The target is a DUF4224 domain-containing protein from Gammaproteobacteria.

Target sequence: MPIEFLTHDEICQLTGAKTRAGQIENLRRNGVRHTIKRNGWPAVTVDAITGEHSKEVPPLPWRPNKAN

Starting antibody Fv, numbered sequentially along each chain: VH: QVQLPESGPRLVKPSETLSLTCSVSGESGTGSISKWTWIRQHPGKGLEWIGNILGEEHRNYSPSLKTRLTISIDTSKNQFYLRLNSATAADTAVYYCARIIYELGSNGTNRIVGVVWGQGTTVTVSS VL: DIVMTQSPLSLPVTPGEPASISCRSSQSLLHSNGNTYLDWYLQKPGQSPQLLIYLVSNRASGVPDRFSGSGSGTYFTLKISRVEAEDVGVYYCMQRVQVPSTFGQGTKVEIK

Structure prediction before any mutation:
């Protein structure tokens, strides 16, 4: 499963804050895993919020040099 | 508690598109994010998950339906949609929508603070 | 797909007595974040499903404390300490650790 990130608007909704500092403080206070982007805004994955549907189904083994 | 009504056609002809709408009544509180889910129940059978959206764009679809399935939300209208193309008799079921509300502040757990269900819509696919 | 298998499929009960429903999954429902993604739902006659228990053992809002959930890995149990007439319906376990989410076959609880 590719990593999905919450949008800015979703983080605003979730934290109740529209400012960079307010969002980061709210995430820290509630123990939500996040990182800080180069522009200073927080990045939050979907997995950090729910964790559901994040277990990958292993791909079948691929054998590129299968004998003819 | 917010009740989620469903609407859409009750009878669908084979090969046509099944379309359903789930309307939001009320609002979630600040500090939450919603997951909107469709499930169905075939006559005399158990529950089957169809797909969901977390927030506005994070979609998961049942692989068995994925090629025919579109789930979407229109936040300006507070409406959540299901579209299932190329309907067959196997799509005959009661369709339910649900809203699952996640909130910050629930240490170490999946932070579900509410689940609201629609009343269900019976769809029959028949010629 | 993760297969969820419930037992029993039919459970006649006498009001005031305990009831127990088991659910087995074909794969572990444990996530590396420490959570186990197993929920229980009740569908009362003629109604939409309702959430009873999430993440194995957490009661949803408004669910009476006579309902409890337990288990880990691949085996889970829902218990009703004293069955009430309003508890009749079909109980489903459900996993949401892997797409697609899947439900057990259901356990029909009815008063005998």
């Amino acid at each position: 499963m590719p990593i999905e990130f919450l949008t800015h608007d979703e983080i605003c909704q979730l934290t109740g804050a529209k400012t960079r500092a307010g969002q980061i403080e709210n995430l820290r206070r509630n123990g939500v895993r996040h990182t800080i982007k180069r522009n200073g805004w927080p990045a939050v994955t979907v997995d950090a919020i729910t964790g559901e549907h994040s277990k990958e189904v292993p791909p079948l083994p691929w054998r590129p040099n299968k004998a003819n | 508690q917010v009740q989620l009504p469903e609407s859409g056609p009750r009878l669908v002809k084979p090969s046509e598109t099944l379309s359903l709408t789930c309307s939001v009544s009320g609002e979630s509180g600040t500090g939450s994010i919603s997951k909107w889910t469709w499930i169905r129940q075939h006559p005399g059978k158990g529950l089957e998950w169809i797909g969901n959206i977390l927030g506005e764009e994070h979609r998961n679809y049942s692989p068995s339906l994925k090629t025919r399935l579109t789930i979407s939300i229109d936040t300006s209208k507070n409406q959540f949609y299901l579209r299932l193309n190329s309907a067959t008799a196997a799509d005959t079921a009661v369709y339910y929508c649900a809203r699952i509300i996640y909130e910050l502040g629930s240490n170490g757990t999946n932070r579900i603070v509410g689940v609201v269900w629609g009343q269900g819509t019976t769809v029959t696919v028949s010629s | 797909d993760i297969v969820m298998t419930q037992s029993p499929l039919s459970l006649p009960v006498t009001p005031g007595e305990p009831a127990s429903i088991s659910c087995r999954s074909s794969q572990s429902l444990l996530h590396s974040n420490g959570n186990t993604y197993l929920d229980w739902y009740l569908q009362k006659p003629g109604q939409s499903p309702q959430l009873l228990i999430y993440l194995v053992s957490n009661r949803a809002s408004g669910v009476p404390d006579r309902f409890s959930g337990s288990g880990s890995g691949t085996y889970f149990t829902l218990k009703i300490s004293r069955v009430e007439a309003e508890d009749v319906g079909v109980y489903y376990c459900m996993q949401r650790v892997q797409v697609p989410s899947t439900f057990g076959q259901g356990t029909k609880v009815e008063i005998k």

Every structure and change in binding described here is predicted rather than measured.

## Design 1

Heavy-chain Gly31 hydrogen-bonds to target Gln13, Lys35 forms a salt bridge with target Glu52, and His58 hydrogen-bonds to target Phe5 and Glu10. What follows from Gly31Val, Lys35Tyr and His58Leu?

Result: Predicted binding is far weaker, with no reliable placement. Losing the polar side-chain partners probably hurts, though no mutation is isolated.

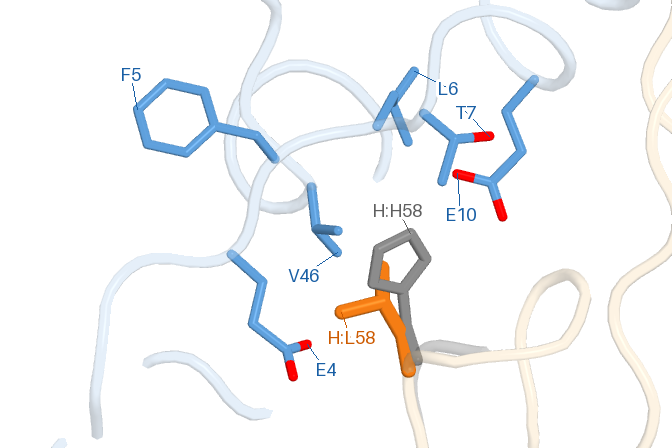
Heavy-chain His58Leu, overlaid on the earlier pose near target Phe5 and Glu10, with the old side chain gray, the new orange and the target blue. Dashes in these pictures mark polar contacts in a single prediction; a bond that most other predictions lack is treated as absent in the text.

## Design 2

Heavy-chain Tyr102 touches target Thr50 and hydrogen-bonds to Glu52, heavy-chain Arg111 has no steady contact, and light-chain Val99 rests against target His53. What about Tyr102Leu, Arg111Tyr and Val99Ile?

Result: Computed binding is about unchanged. Leu102 loses the hydrogen bond while Ile99 adds contact with target Glu52, so losses and gains may cancel.

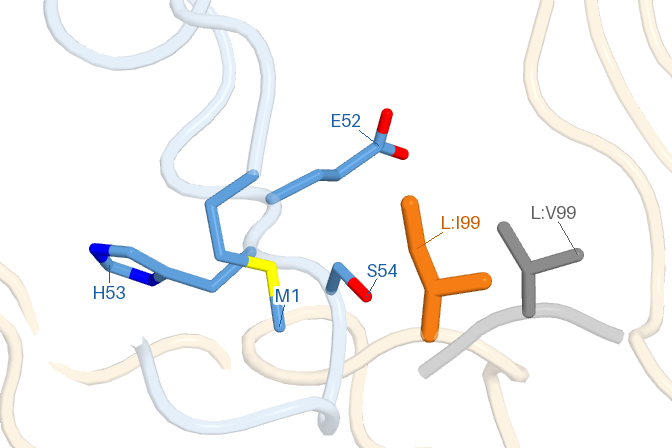
Light-chain Val99Ile beside target Glu52 and His53.

## Design 3

Light-chain Gln98 grazes target His53 and Lys55. How does Gln98Val fare?

Result: It is predicted to bind better and becomes the incumbent. Val98 lies against target Lys55, and heavy-chain Asn60 gains a hydrogen bond to target His53. A compact, branched side chain may steady this loop.

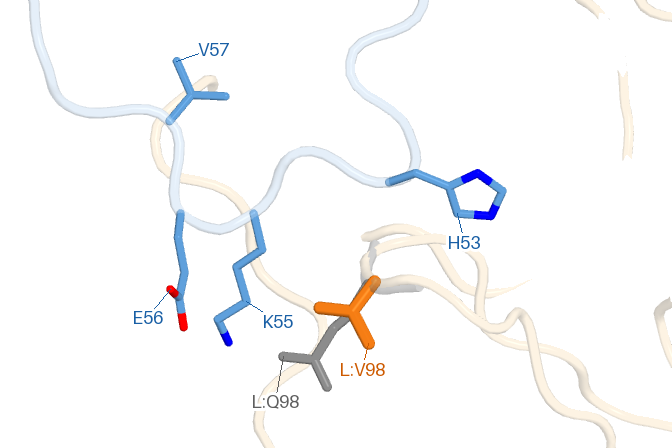
Light-chain Gln98Val near target His53 and Lys55.

## Design 4

Heavy-chain Ile33 contacts Leu14 in a target helix. What does Ile33Leu do?

Result: Predicted binding holds level, and the incumbent stays. Leu33 contacts target Glu10 instead, apparently an even trade.

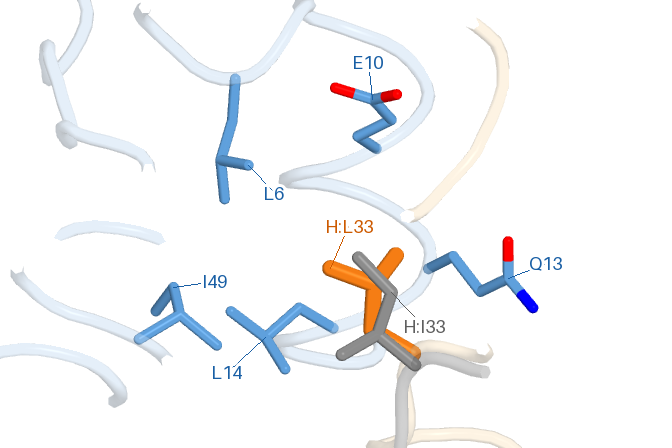
Heavy-chain Ile33Leu near target Glu10 and Leu14.

## Design 5

Heavy-chain Tyr102 meets target Thr50 and Glu52, and heavy-chain Asn107 brushes target Asn30. What if Ile33Leu returns with Tyr102Phe and Asn107Gly?

Result: Computed binding goes up, making this the incumbent. Leu33 touches target Glu10 and Gln13, Phe102 meets hydrophobic Ile49, and Gly107 bonds backbone to backbone with Asn30. Ile33Leu alone was neutral, so the gain probably needs at least one of the other mutations.

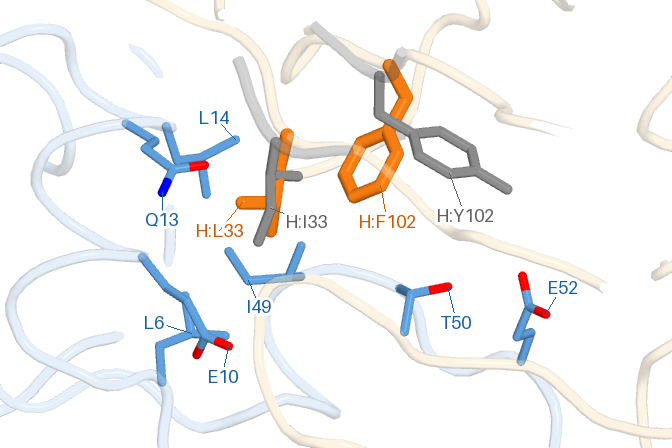
Heavy-chain Ile33Leu and Tyr102Phe near target Glu10, Gln13 and Ile49.

## Design 6

Light-chain Val97 pairs its backbone with target His53, Ser54 and Lys55, and rests against that lysine. What happens with Val97His?

Result: The design is predicted to bind far more weakly and has no dependable pose. The bulkier ring may disrupt the backbone pairing.

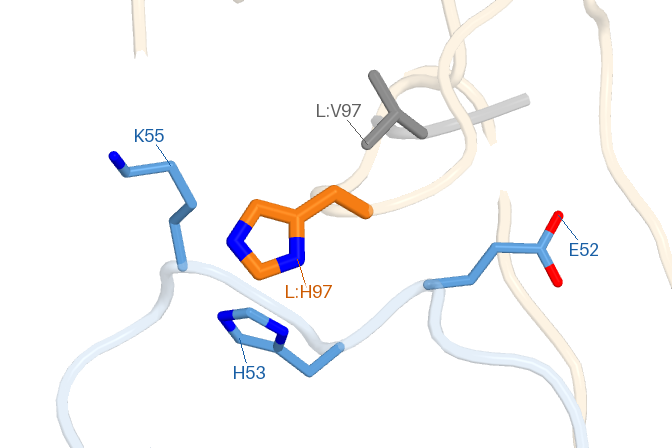
Light-chain Val97His near target His53 and Lys55.

## Design 7

Heavy-chain Asn60 touches and hydrogen-bonds to target His53. How does Asn60Arg compare?

Result: Predicted binding is weaker. Arg60 forms salt bridges with target Glu4 and Asp47, but the pose shifts and heavy-chain Trp49 loses target His53. The new charge pairs seem not to repay that disturbance.

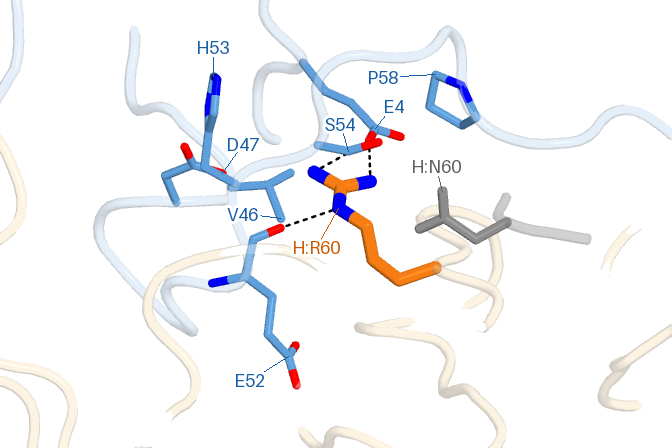
Heavy-chain Asn60Arg near target Glu4, Asp47 and His53.

## Design 8

Heavy-chain Ser106 only skims target Asn30. What comes of Ser106Gln?

Result: Computed binding goes down. Gln106 gains nothing, while heavy-chain His58 and light-chain Val98 lose some contact with the target. The local contacts do not explain why.

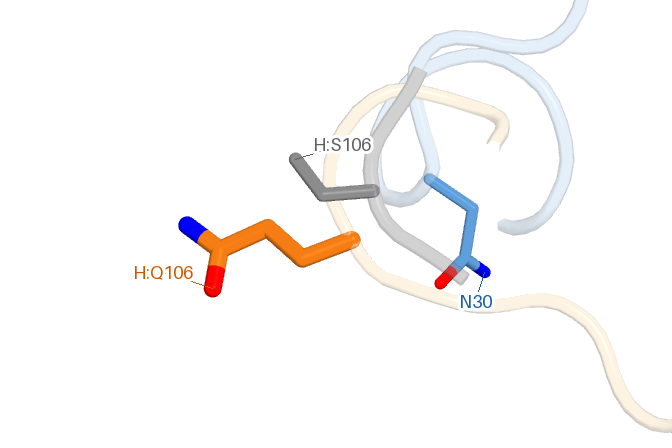
Heavy-chain Ser106Gln beside target Asn30.

## Design 9

Heavy-chain Ser28 and Gly105 graze target Gln13 and Asn30 respectively, while light-chain Tyr37 hydrogen-bonds to the backbone of target Thr50. What about Ser28Gln, Gly105Glu and Tyr37Phe?

Result: This is predicted to bind much worse. Gln28 and Glu105 remain peripheral, and Phe37 stays against the target loop without the hydrogen bond. The missing hydroxyl is a plausible but unisolated cause.

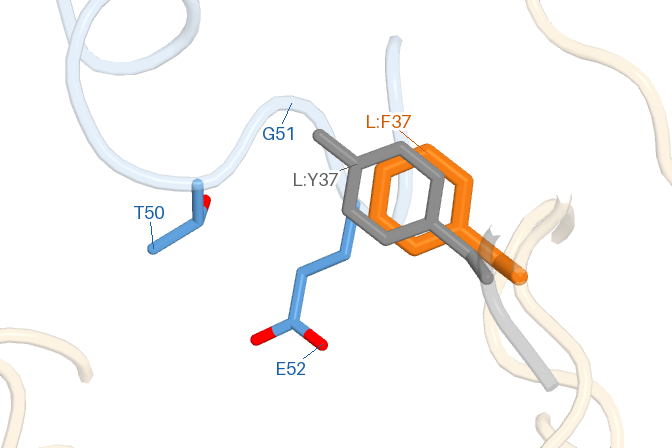
Light-chain Tyr37Phe against target Thr50, Gly51 and Glu52.

## Design 10

Heavy-chain Ser28 brushes target Gln13, heavy-chain Ser32 bonds to its backbone, and light-chain Ala60 has no steady contact. What do Ser28Tyr, Ser32Asn and Ala60Phe bring?

Result: Predicted binding is stronger, and this becomes the incumbent. Asn32 keeps the backbone bond, and neither aromatic residue steadily touches the target. Heavy-chain Thr109 now touches and hydrogen-bonds to target Ile49, though some backbone bonds elsewhere disappear. The benefit may be indirect and cannot be assigned to one mutation.

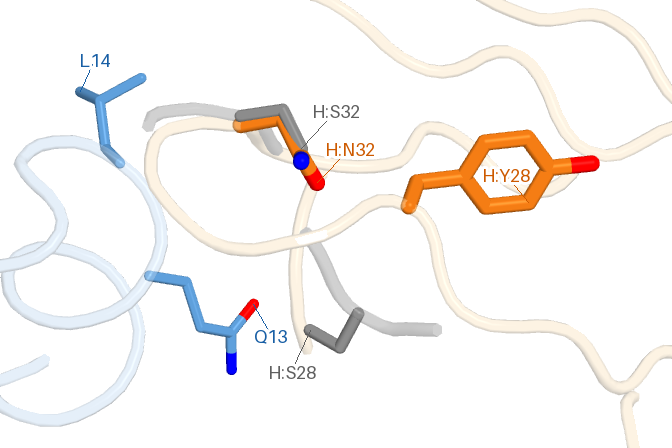
Heavy-chain Ser32Asn and Ser28Tyr with target Gln13 and Leu14.

## Design 11

Heavy-chain Asn32 bonds to the backbone of target Gln13, Leu33 lies against target Glu10, and Phe102 now just grazes target Glu52. How do Asn32Met, Leu33Asn and Phe102Tyr fare?

Result: Computed binding drops steeply, and no convincing pose emerges. Putting a polar residue at heavy-chain 33 may spoil the fit against the helix, but any of the three could contribute.

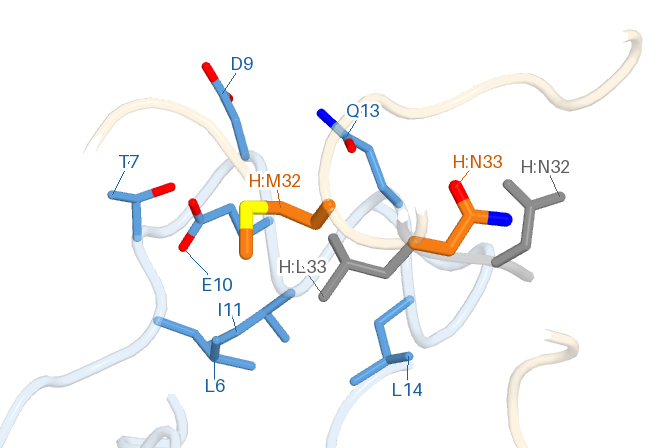
Heavy-chain Asn32Met and Leu33Asn, overlaid on the earlier pose near target Glu10 and Gln13.

## Design 12

Heavy-chain Asn32 holds target Gln13, while heavy-chain Phe102 and light-chain Val98 skim target Glu52 and His53 respectively. What if Asn32Ser, Phe102Tyr and Val98Gln restore the starting residues?

Result: The design is predicted to bind far worse. Tyr102 regains its hydrogen bond to target Glu52, but Ser32 loses the backbone bond and Gln98 stays marginal. The three replaced residues appear valuable, at least as a set.

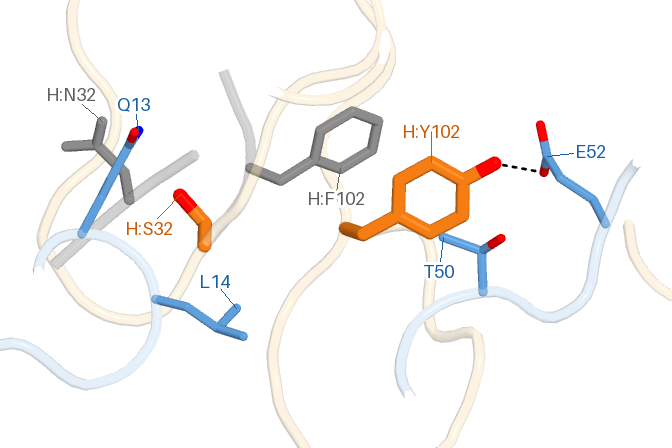
Heavy-chain Asn32Ser and Phe102Tyr near target Gln13, Thr50 and Glu52.

## Design 13

Heavy-chain Gly55 makes glancing contact with target Glu10. What does Gly55Ser change?

Result: Predicted binding is much weaker. Ser55 hydrogen-bonds to target Glu10, but heavy-chain Glu57 loses its hold on target Thr7 and Glu10. The loop may need glycine's small size or backbone freedom.

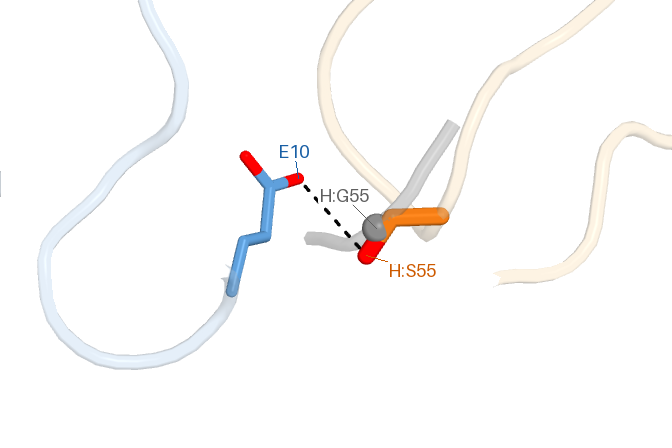
Heavy-chain Gly55Ser beside target Glu10.

## Design 14

Heavy-chain Asn52 grazes target Glu52 and His53, heavy-chain Leu54 skims target Glu10, Val46 and Thr50, and light-chain Ser101 hydrogen-bonds to target His53. What follows from Asn52Asp, Leu54Phe and Ser101Arg?

Result: Computed binding falls a long way. Phe54 meets target Val46, Ile49 and Thr50, and Arg101 forms a salt bridge with target Glu52. However, Asp52 brings negative charge near that glutamate and the pose shifts. Repulsion and crowding are both plausible.

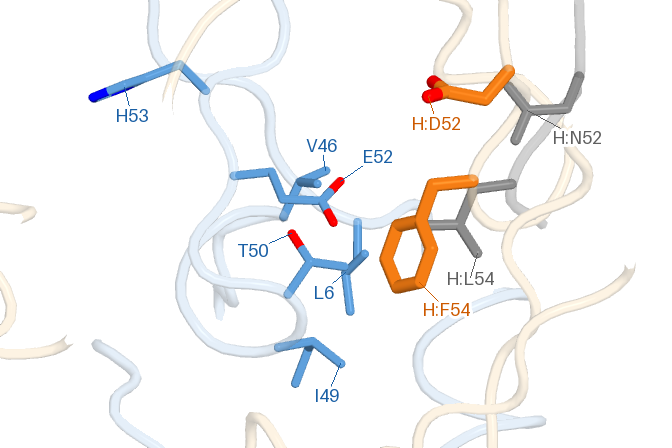
Heavy-chain Leu54Phe and Asn52Asp near target Val46, Ile49 and Glu52.

## Design 15

Light-chain Arg96 forms a salt bridge with target Glu52 and a backbone bond with target His53. How does Arg96Thr do?

Result: It is predicted to bind far more weakly. Thr96 still touches target Glu52, but the salt bridge vanishes, the backbone bond moves to Glu52 and the pose shifts. The positive charge probably anchors this loop.

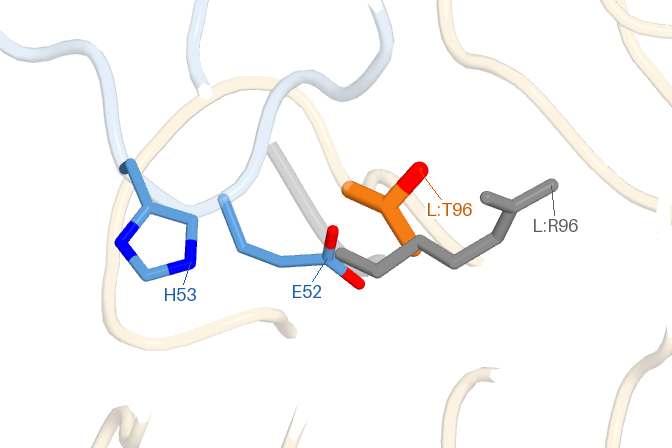
Light-chain Arg96Thr beside target Glu52 and His53.

## Design 16

The incumbent's light-chain Arg96 also lays its side chain against target Glu52. What about Arg96Leu?

Result: Again, predicted binding is far weaker. Leu96 gives the same shifted backbone bond, and heavy-chain Trp49 loses target His53. Hydrophobic contact apparently cannot replace arginine's charge and reach.

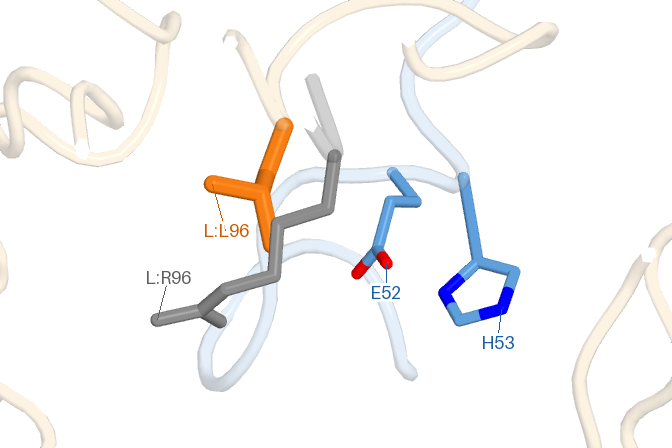
Light-chain Arg96Leu beside target Glu52 and His53.

## Design 17

Heavy-chain Glu56 bonds to target Glu10 and Gln13 while sitting near like-charged Asp9. Heavy-chain Thr109 holds target Ile49, and light-chain Val97 pairs with target His53 and Ser54. What do Glu56Tyr, Thr109Met and Val97Thr do?

Result: Computed binding goes down. Tyr56 removes the like-charge pairing and Met109 reaches target Leu14, but both give up hydrogen bonds, and Thr97 loses its backbone pairing. Together those losses probably outweigh the gains.

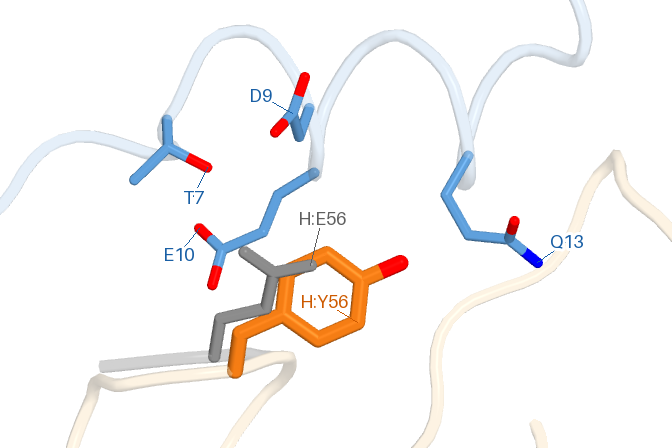
Heavy-chain Glu56Tyr near target Asp9, Glu10 and Gln13.

## Design 18

Heavy-chain Phe102 brushes target Glu52, light-chain Arg96 forms a salt bridge with it, and light-chain Ser101 bonds to target His53. What comes of Phe102Leu, Arg96Glu and Ser101Gln?

Result: This is predicted to bind much worse. Leu102 hardly reaches target Leu14, Gln101 switches to target Glu52, and Glu96 faces that same acid. Losing arginine probably matters here too, with repulsion added.

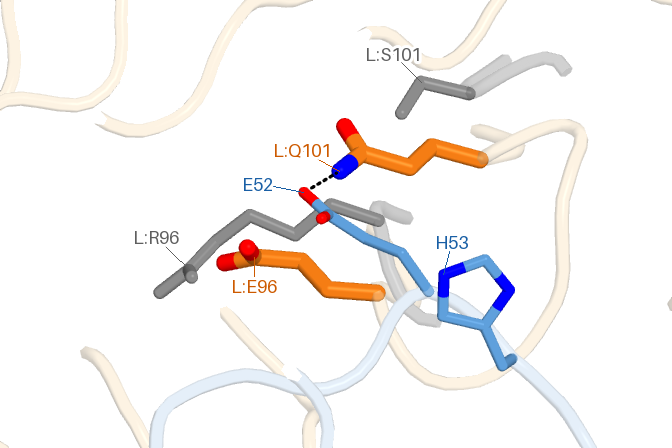
Light-chain Arg96Glu and Ser101Gln beside target Glu52 and His53.

## What this target wants

Design 10 is the overall best, predicted to bind far more tightly than the start. It carries heavy-chain Ser28Tyr, Ser32Asn, Ile33Leu, Tyr102Phe and Asn107Gly, and light-chain Ala60Phe and Gln98Val.

Final sequence: VH: QVQLPESGPRLVKPSETLSLTCSVSGEYGTGNLSKWTWIRQHPGKGLEWIGNILGEEHRNYSPSLKTRLTISIDTSKNQFYLRLNSATAADTAVYYCARIIFELGSGGTNRIVGVVWGQGTTVTVSS VL: DIVMTQSPLSLPVTPGEPASISCRSSQSLLHSNGNTYLDWYLQKPGQSPQLLIYLVSNRFSGVPDRFSGSGSGTYFTLKISRVEAEDVGVYYCMQRVVVPSTFGQGTKVEIK

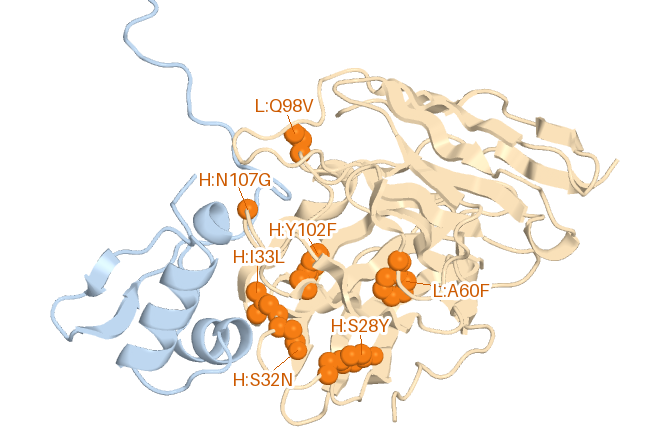
The final complex, with the target pale blue, the binder pale orange and mutated side chains as orange spheres.

The predictions favor positive charge beside target Glu52, supplied by light-chain Arg96 and, less directly tested, heavy-chain Lys35. Along the surrounding target loop, they favor light-chain valines at 97 and 98, Tyr37's hydroxyl, and small polar partners for target His53, namely heavy-chain Asn60 and light-chain Ser101.

At the target's Glu10–Gln13 helix, the favored arrangement uses backbone bonds from heavy-chain 31, 32, 56 and 57, an aliphatic residue at 33, glycine at 55 and a hydrogen-bonding His58. Heavy-chain Leu104 and Thr109 cover target Leu14, Val32 and Ile49, and phenylalanine is the preferred residue at heavy-chain 102, though never tested alone.

The predictions argue against acids near target Glu52, removing light-chain Arg96, and enlarging heavy-chain 55, 60 or 106 or light-chain 97. A new hydrogen bond or salt bridge tends not to pay when it displaces the contacts already in place.